Mutating a minibinder against UPF0225 protein HNO83_13795

The starting design is a 67-residue minibinder that lays two helices against a largely loop-built surface of its target, UPF0225 protein HNO83_13795 from Actinomycetes.

Target sequence: MTSRCPCLSGETYDACCGPLHRGEPAPTAERLMRSRFSAFALGDAGYLLRSWHPSTRPSALELDPGLTWYRLDIEHAERGGPFDRDGVVAFTAYYKGSERGSVHEVSRFVREGRDWFYLDALTAP

Starting binder sequence: QTEFEREMEELRERFAERFEREVREIRAKLGPGTVEAERAIGALFLPDLDEFERQAEAIEERYARLQ

Predicted complex (target, then binder):
Amino acid sequence: MTSRCPCLSGETYDACCGPLHRGEPAPTAERLMRSRFSAFALGDAGYLLRSWHPSTRPSALELDPGLTWYRLDIEHAERGGPFDRDGVVAFTAYYKGSERGSVHEVSRFVREGRDWFYLDALTAP
Amino acid sequence: QTEFEREMEELRERFAERFEREVREIRAKLGPGTVEAERAIGALFLPDLDEFERQAEAIEERYARLQ
Repeated sequence: MTSRCPCLSGETYDACCGPLHRGEPAPTAERLMRSRFSAFALGDAGYLLRSWHPSTRPSALELDPGLTWYRLDIEHAERGGPFDRDGVVAFTAYYKGSERGSVHEVSRFVREGRDWFYLDALTAP
Repeated sequence: QTEFEREMEELRERFAERFEREVREIRAKLGPGTVEAERAIGALFLPDLDEFERQAEAIEERYARLQ
């Protein structure tokens, strides 16, 4: 309850990503992105698949338990607000295992009804 | 920009402006950063989103009939 959220928003897990992991809809694409980073950090593949749009969802997802995801920088967002139906979030996520590394991605998100979904990655302009 | 796109954008803007105003009012009454304020904001958001979607769908249906 009082643990810091893995996404490093500065809030506790229960005040940030926890409600989304328990089924509450994300209000924005950025909040969905943070919740997915937290799911990677916690090894919650089920949440990652649930929050993935059905049209692009992989048939299987296997997470590497040897990686520690320790930092997320949200660099840019376009649209994805509370009343938008699509959005783009650019971020860099950092991990360590045998060595340190990072992933940079420009991710597309779509909202259907109340639910935001991760759609796919694109090359940022 | 098509008329359909403009109507959709105007709808988004109206809902965003209203929501931002309502959030400011809740925080002024209940205190910014309080659990009570954030709970009230969340309870306000979902009905607003549902209404936005109803109006967006009505716009979409209207323009679909013009084809």

The structures described here and the effect of every mutation come from computation, not measurement.

The binder gathers around the target's Phe83, touching it with Arg12, Phe15 and Phe19 from helix 1 and Phe45, Asp48, Leu49 and Phe52 from helix 2. Salt bridges flank this mostly hydrophobic cluster: binder Arg12 pairs with target Asp84, while binder Asp50, Glu53 and Glu60 engage the target's Arg85, Arg111 and Arg114 between them.

All mutations are in the binder. Each mutant is made from and compared with the reference, the best design so far, which at first is the starting design.

Mutant 1. Q: What happens to binding if we go with L49W? A: It is predicted to get far weaker. Binder Leu49, on helix 2, lies against target Phe83 and Arg114. Tryptophan keeps both contacts, reaches target Arg111 and hydrogen-bonds to the backbone of target Gly113, and some packing appears elsewhere. However, binder Asp50 and Glu53 lose their salt bridges, which suggests that the bulky ring disrupts the charge pairs around it. Leu49 stays.

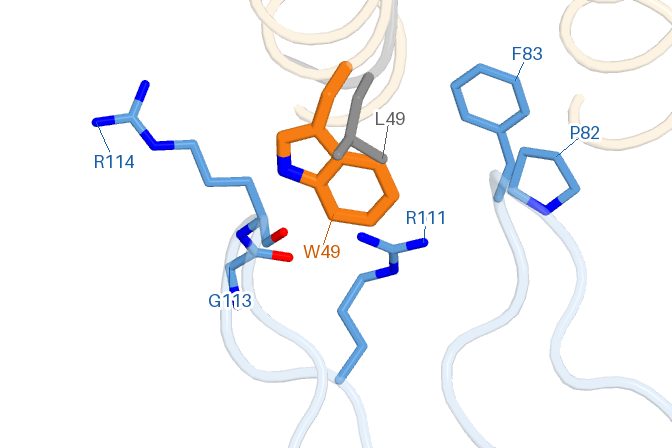
L49W beside target Phe83, Arg111, Gly113 and Arg114, with the old side chain in gray, the new one in orange and target residues in blue. Here and below, any dashes link polar atoms that lie close in one sampled model; the text goes by what most predictions agree on, which may be fewer bonds.

Mutant 2. Q: How does A56E rate as a modification? A: Harmful to predicted binding, most likely. Binder Ala56, on helix 2, only grazes target Arg85, whereas glutamate forms a salt bridge with it. But binder Glu53 and Glu60 lose their own bridges to that arginine, and binder Phe45 comes off target Phe83. The new acid seems to compete for a partner already taken, at a cost that extra packing elsewhere does not repay. The mutation is dropped.

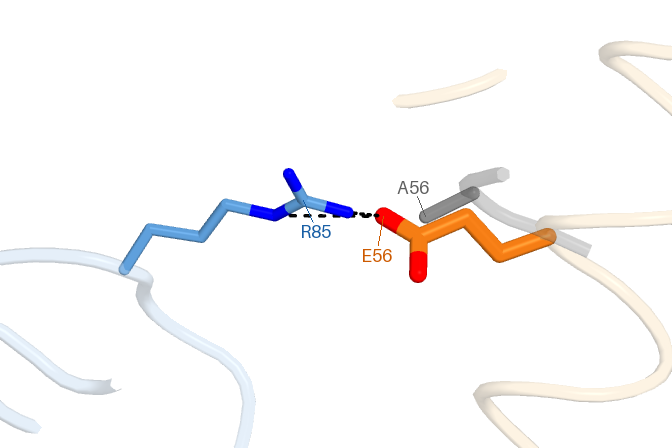
A56E shown with target Arg85.

Mutant 3. Q: Relative to the reference, would E53W be expected to raise or lower binding? A: Lower it, most likely. Binder Glu53, on helix 2, pairs with both Arg85 and Arg111 of the target. Tryptophan rests against the same arginines and hydrogen-bonds to the backbone of target Gly113, but it cannot balance their charge. An acid appears to suit this positive patch better, and Glu53 is kept.

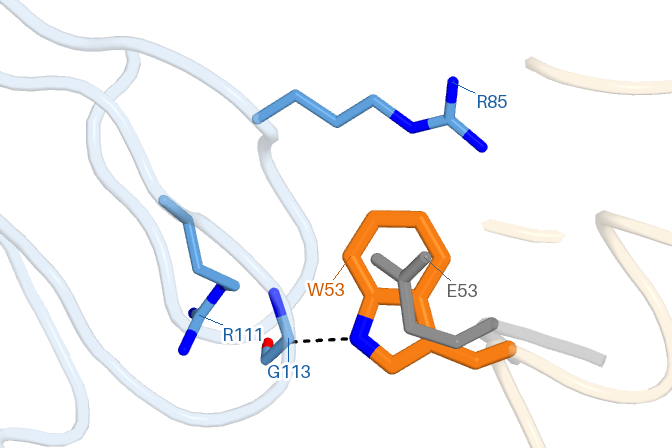
E53W with target Arg85, Arg111 and Gly113.

Mutant 4. Q: Could you check whether E57R gives the target a stronger partner than the reference? A: The prediction is for a roughly equivalent one. Binder Glu57, on helix 2, just brushes target Arg85, and the arginine replacing it makes no lasting contact. The position is probably too peripheral for even a charge reversal to matter much. The reference is unchanged.

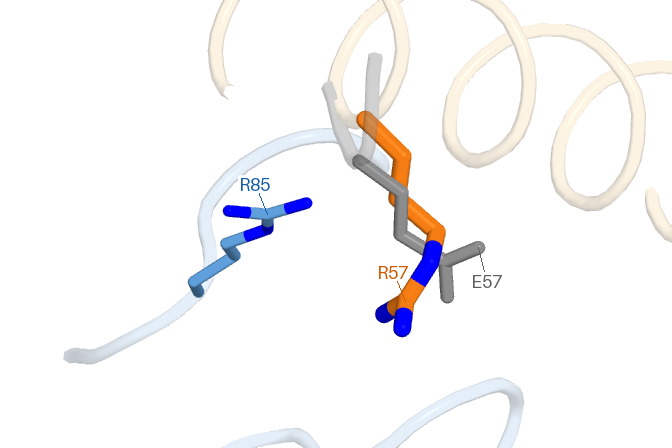
E57R shown with target Arg85.

Mutant 5. Q: What happens to binding with R12W? A: Nothing really; predicted binding is about the same. Binder Arg12, on helix 1, leans on target Phe83 and forms a salt bridge with target Asp84. Tryptophan touches both and offers the aspartate a hydrogen bond instead. Each side chain combines a packing surface with a hydrogen-bond donor, which may explain the even trade. Arg12 remains.

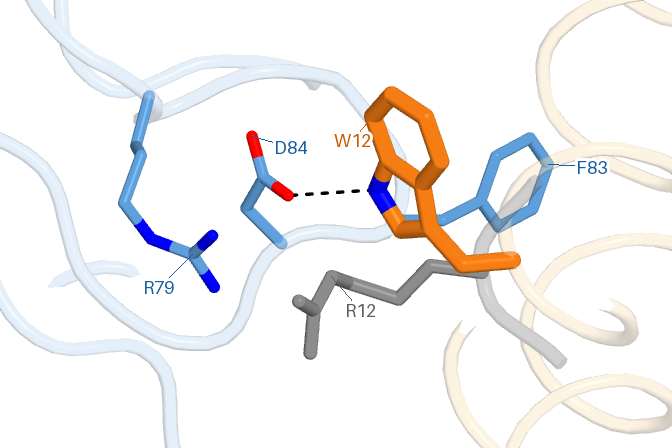
R12W with target Arg79, Phe83 and Asp84.

Mutant 6. Q: How would you rate F45V/D48P/L49M? A: Very harmful, according to the prediction. In the reference, all three helix 2 residues touch target Phe83, and binder Phe45 also covers target Pro27 and Pro82. The mutant cannot be placed reliably on the target, so its contacts are unknown. Losing an aromatic ring, putting proline inside a helix and reshaping position 49 could each do damage, but their shares cannot be separated here. None is retained.

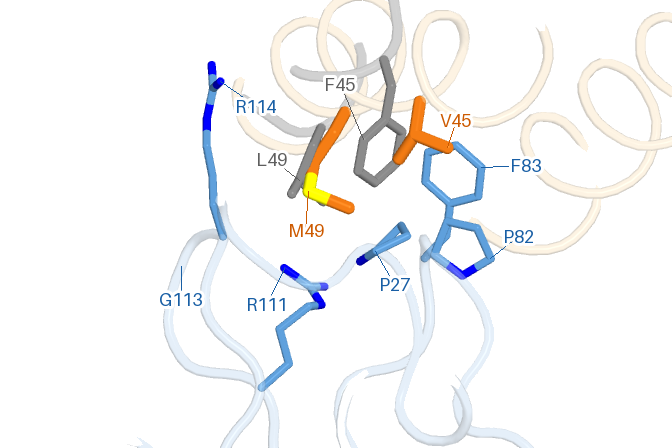
L49M and F45V with target Pro27, Pro82, Phe83, Arg111 and Arg114.

Mutant 7. Q: Would G42Q be expected to raise or lower binding relative to the reference? A: Raise it, most likely. Binder Gly42, on helix 2, has no side chain and no consistent contact with the target. Glutamine reaches across to hydrogen-bond with the backbone of target Pro25, and binder Val35 settles against target Ala15. The gain plausibly comes from anchoring the helix away from the central cluster, perhaps helped by replacing a flexible glycine. This mutant becomes the reference.

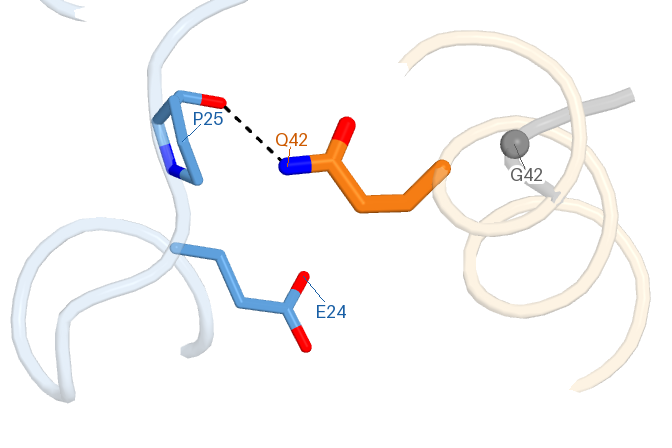
G42Q with target Glu24 and Pro25.

Mutant 8. Q: Does E38Y/L49Q/E53D give the target a stronger partner than the reference? A: No, one predicted to be about equivalent. All three sites are on helix 2. Binder Tyr38 keeps the glutamate's contact with target Ala15, but trades a salt bridge to target Arg31 for packing against target Pro19 and a hydrogen bond to target Glu24. Binder Gln49 leaves target Phe83 and Arg114, instead touching target Arg111 and hydrogen-bonding to the backbone of target Pro82. The shorter binder Asp53 holds target Arg111 but not Arg85, and binder Phe45 loses target Pro82 and Phe83. Gains may offset losses, though no single mutation can be called neutral. The set is not adopted.

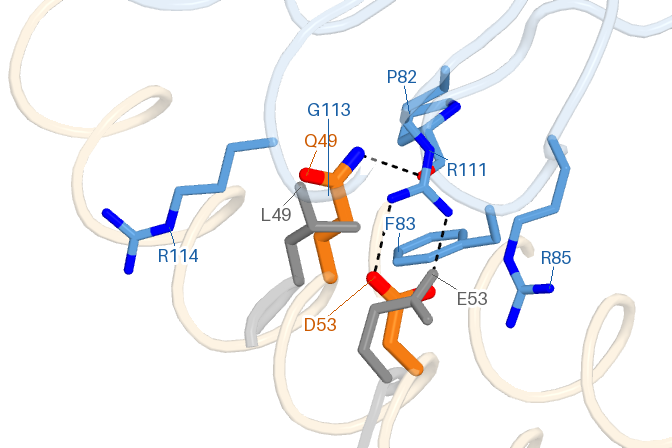
L49Q and E53D with target Pro82, Phe83, Arg85, Arg111 and Arg114.

Mutant 9. Q: What happens to binding if we choose Q42S? A: It is predicted to stay roughly unchanged. Binder Gln42 hydrogen-bonds to the backbone of target Pro25, while serine bonds to neighboring target Glu24. A polar link to this loop may matter more than the exact partner. The reference keeps Gln42.

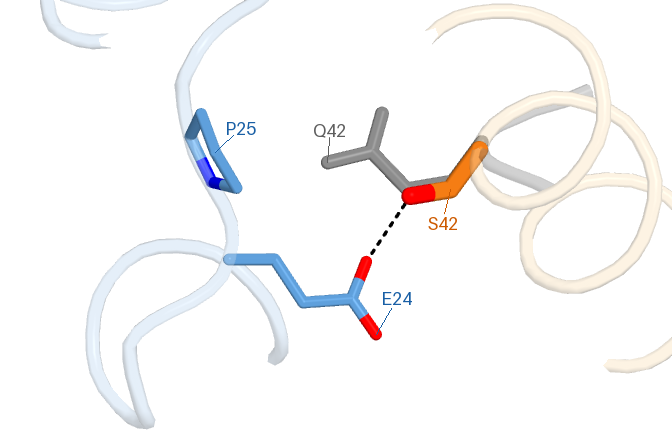
Q42S with target Glu24 and Pro25.

Mutant 10. Q: How does F52D rate as a change to the binder? A: Severely harmful to predicted binding. Binder Phe52, on helix 2, forms part of the wall around target Phe83. With aspartate there, no dependable bound arrangement emerges. A likely reason is that a small, charged group removes aromatic packing and is costly to bury beside a nonpolar ring. Phe52 stays.

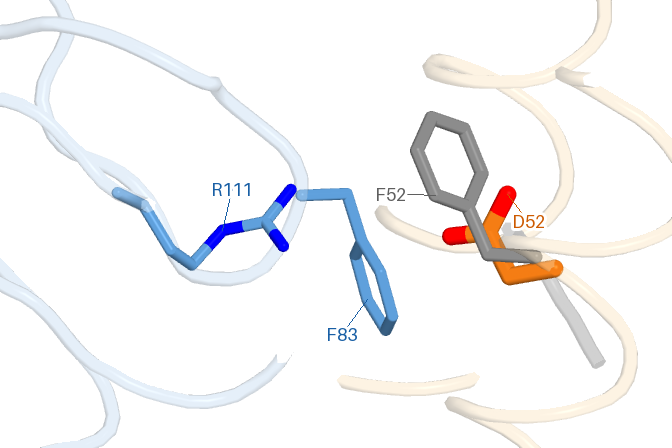
F52D laid onto the earlier design's pose, with target Phe83 and Arg111.

Mutant 11. Q: Compared with the reference, should we expect F19M to raise or lower binding? A: Lower it, most likely. Binder Phe19, on helix 1, spans target Pro82 and Phe83, while methionine holds only the latter. Aromatic faces often pack well against proline, so a flexible hydrophobic chain may be an incomplete substitute for the ring. The mutation is set aside.

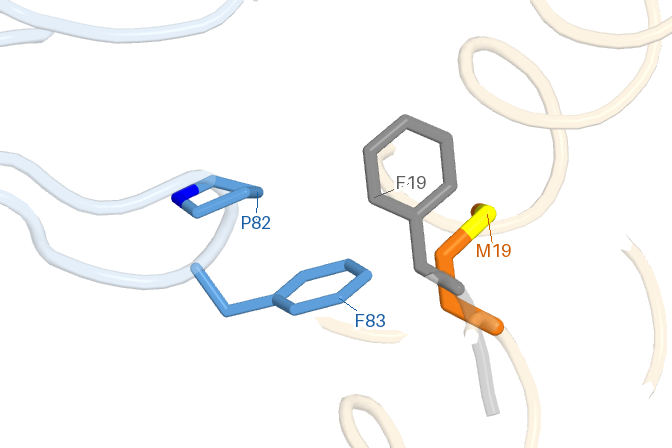
F19M with target Pro82 and Phe83.

Mutant 12. Q: Could you check whether E60A makes a stronger partner for the target? A: It is predicted to make a weaker one. Binder Glu60, toward the end of helix 2, forms a salt bridge with target Arg85, and alanine has neither the charge nor the reach to replace it. With no other contact changing, the bridge seems useful even though binder Glu53 shares that arginine. Glu60 is retained.

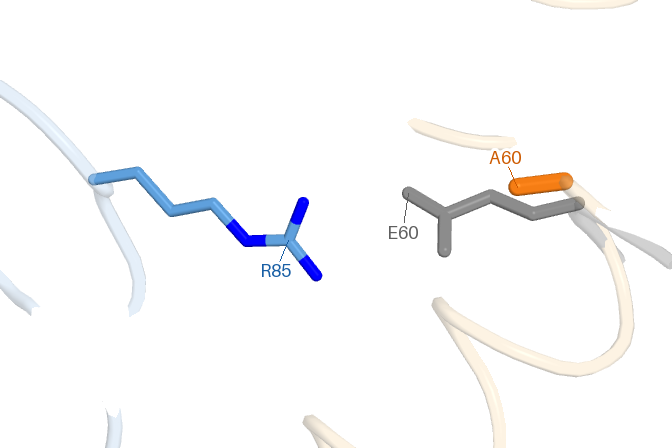
E60A shown with target Arg85.

Mutant 13. Q: What does F45I/D48Y/L49D do to binding? A: Predicted binding gets much weaker. These helix 2 positions all meet target Phe83 in the reference, and the mutant's placement is too uncertain to read new contacts from. Removing the ring at binder position 45, adding bulk at 48 and introducing charge at 49 may together spoil the pocket, but none can be singled out. The reference stands.

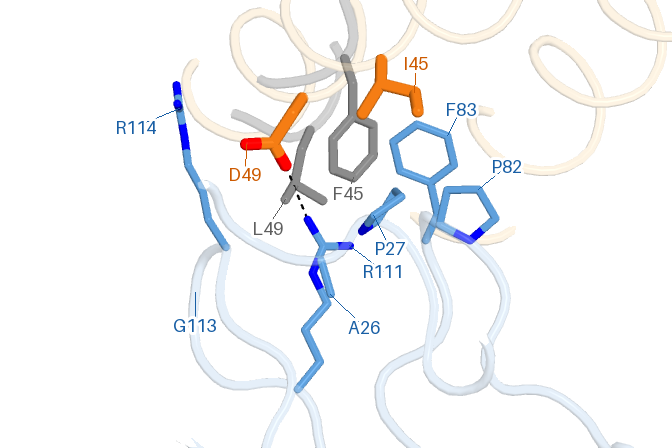
L49D and F45I with target Pro27, Pro82, Phe83, Arg111 and Arg114.

Mutant 14. Q: How would you rate L49M on its own? A: Very harmful to computed binding. Binder Leu49 touches target Phe83 and Arg114; methionine keeps the arginine and adds target Arg111 but lets go of Phe83. Branched leucine may simply fit this space better. Contact with target Phe83 cannot be the whole story, since tryptophan keeps it and fares badly, while glutamine loses it in a combination that breaks even. Leu49 is kept.

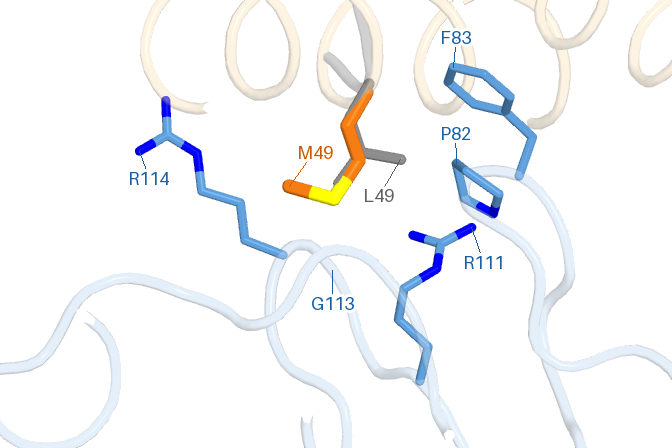
L49M with target Pro82, Phe83, Arg111 and Arg114.

Mutant 15. Q: Relative to the reference, would F19P/T34S/Q42F be expected to raise or lower binding? A: Lower it, and by a lot. Proline at binder position 19 gives up target Pro82 and Phe83, and serine at binder loop position 34 loses threonine's faint touch on target Ala15. Binder Phe42 replaces a hydrogen bond with packing against target Pro25 and Pro27. The whole binder shifts, picking up contacts with target Glu11 and Arg85 while its Phe45 leaves target Pro27. Proline within helix 1 is a reasonable suspect, although it is not tested alone. All three mutations are dropped.

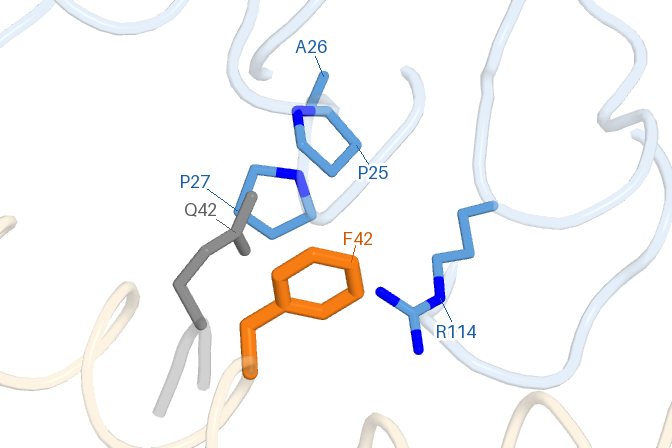
Q42F with target Pro25, Ala26, Pro27 and Arg114, the old binder laid onto the new pose.

Mutant 16. Q: Does F19Y give the target a stronger partner than the reference? A: Yes, it is predicted to. Binder Tyr19 covers target Pro82 and Phe83 just as phenylalanine does, consistent with a preference for an aromatic ring here. The contacts do not explain why the added hydroxyl helps. This mutant, carrying G42Q and F19Y, becomes the reference.

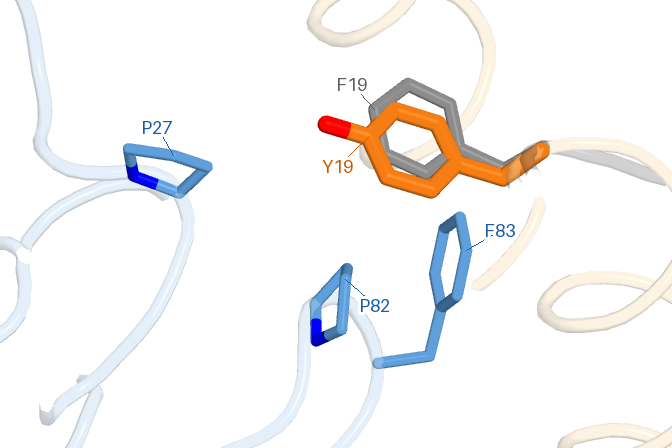
F19Y with target Pro27, Pro82 and Phe83.

Mutant 17. Q: What happens to binding if we go with A16T/E17A/E22Q? A: It is predicted to improve. All three sites lie on helix 1. Binder position 16 only skims target Phe83, as either alanine or threonine, and binder positions 17 and 22 have no persistent target contact before or after. The set removes two negative charges, but the contacts offer no explanation and no one mutation earns the credit. All three are carried forward.

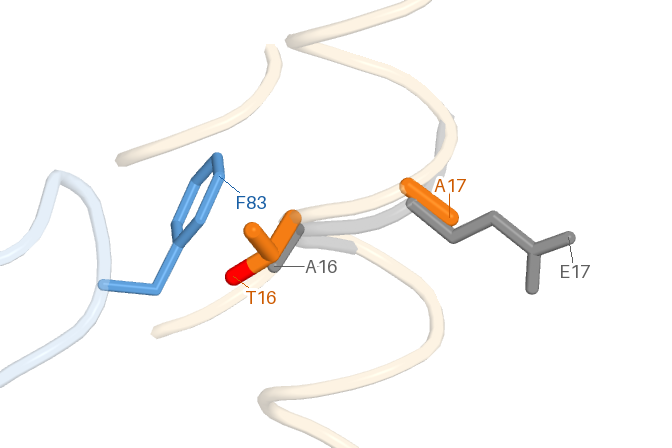
A16T and E17A shown with target Phe83.

The best design overall is A16T/E17A/F19Y/E22Q/G42Q, which is predicted to bind far better than the start and has a confidently modelled interface.

Final binder sequence: QTEFEREMEELRERFTARYERQVREIRAKLGPGTVEAERAIQALFLPDLDEFERQAEAIEERYARLQ

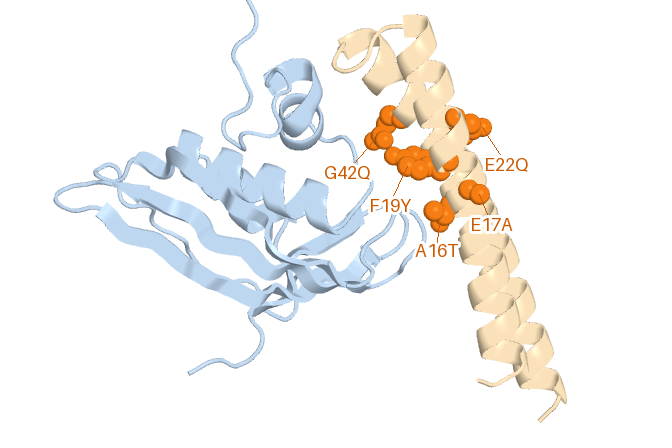
The final complex, with the target in pale blue, the binder in pale orange and side chains that differ from the start as orange spheres.

Against this target, the predictions favor a close-fitting hydrophobic pocket for target Phe83, built from binder Phe15, Tyr19, Phe45, Leu49 and Phe52. Binder position 19 does best with an aromatic ring that also covers target Pro82, tyrosine above all, and position 49 prefers leucine to tryptophan or methionine. At the rim, binder position 12 accepts arginine or tryptophan, both of which engage target Asp84.

Around the pocket, they favor acids at binder positions 53 and 60, facing target Arg85 and Arg111, while binder Asp50, never mutated, pairs with target Arg114. They also favor a hydrogen-bonding glutamine or serine at binder position 42, reaching the target's loop at Glu24 and Pro25. The changes to avoid are a small charged residue at binder position 52, an extra acid at 56 that competes for target Arg85, and probably proline within either helix, though that appears only in combinations. Added contacts are no guarantee of better predicted binding when they displace existing salt bridges or packing.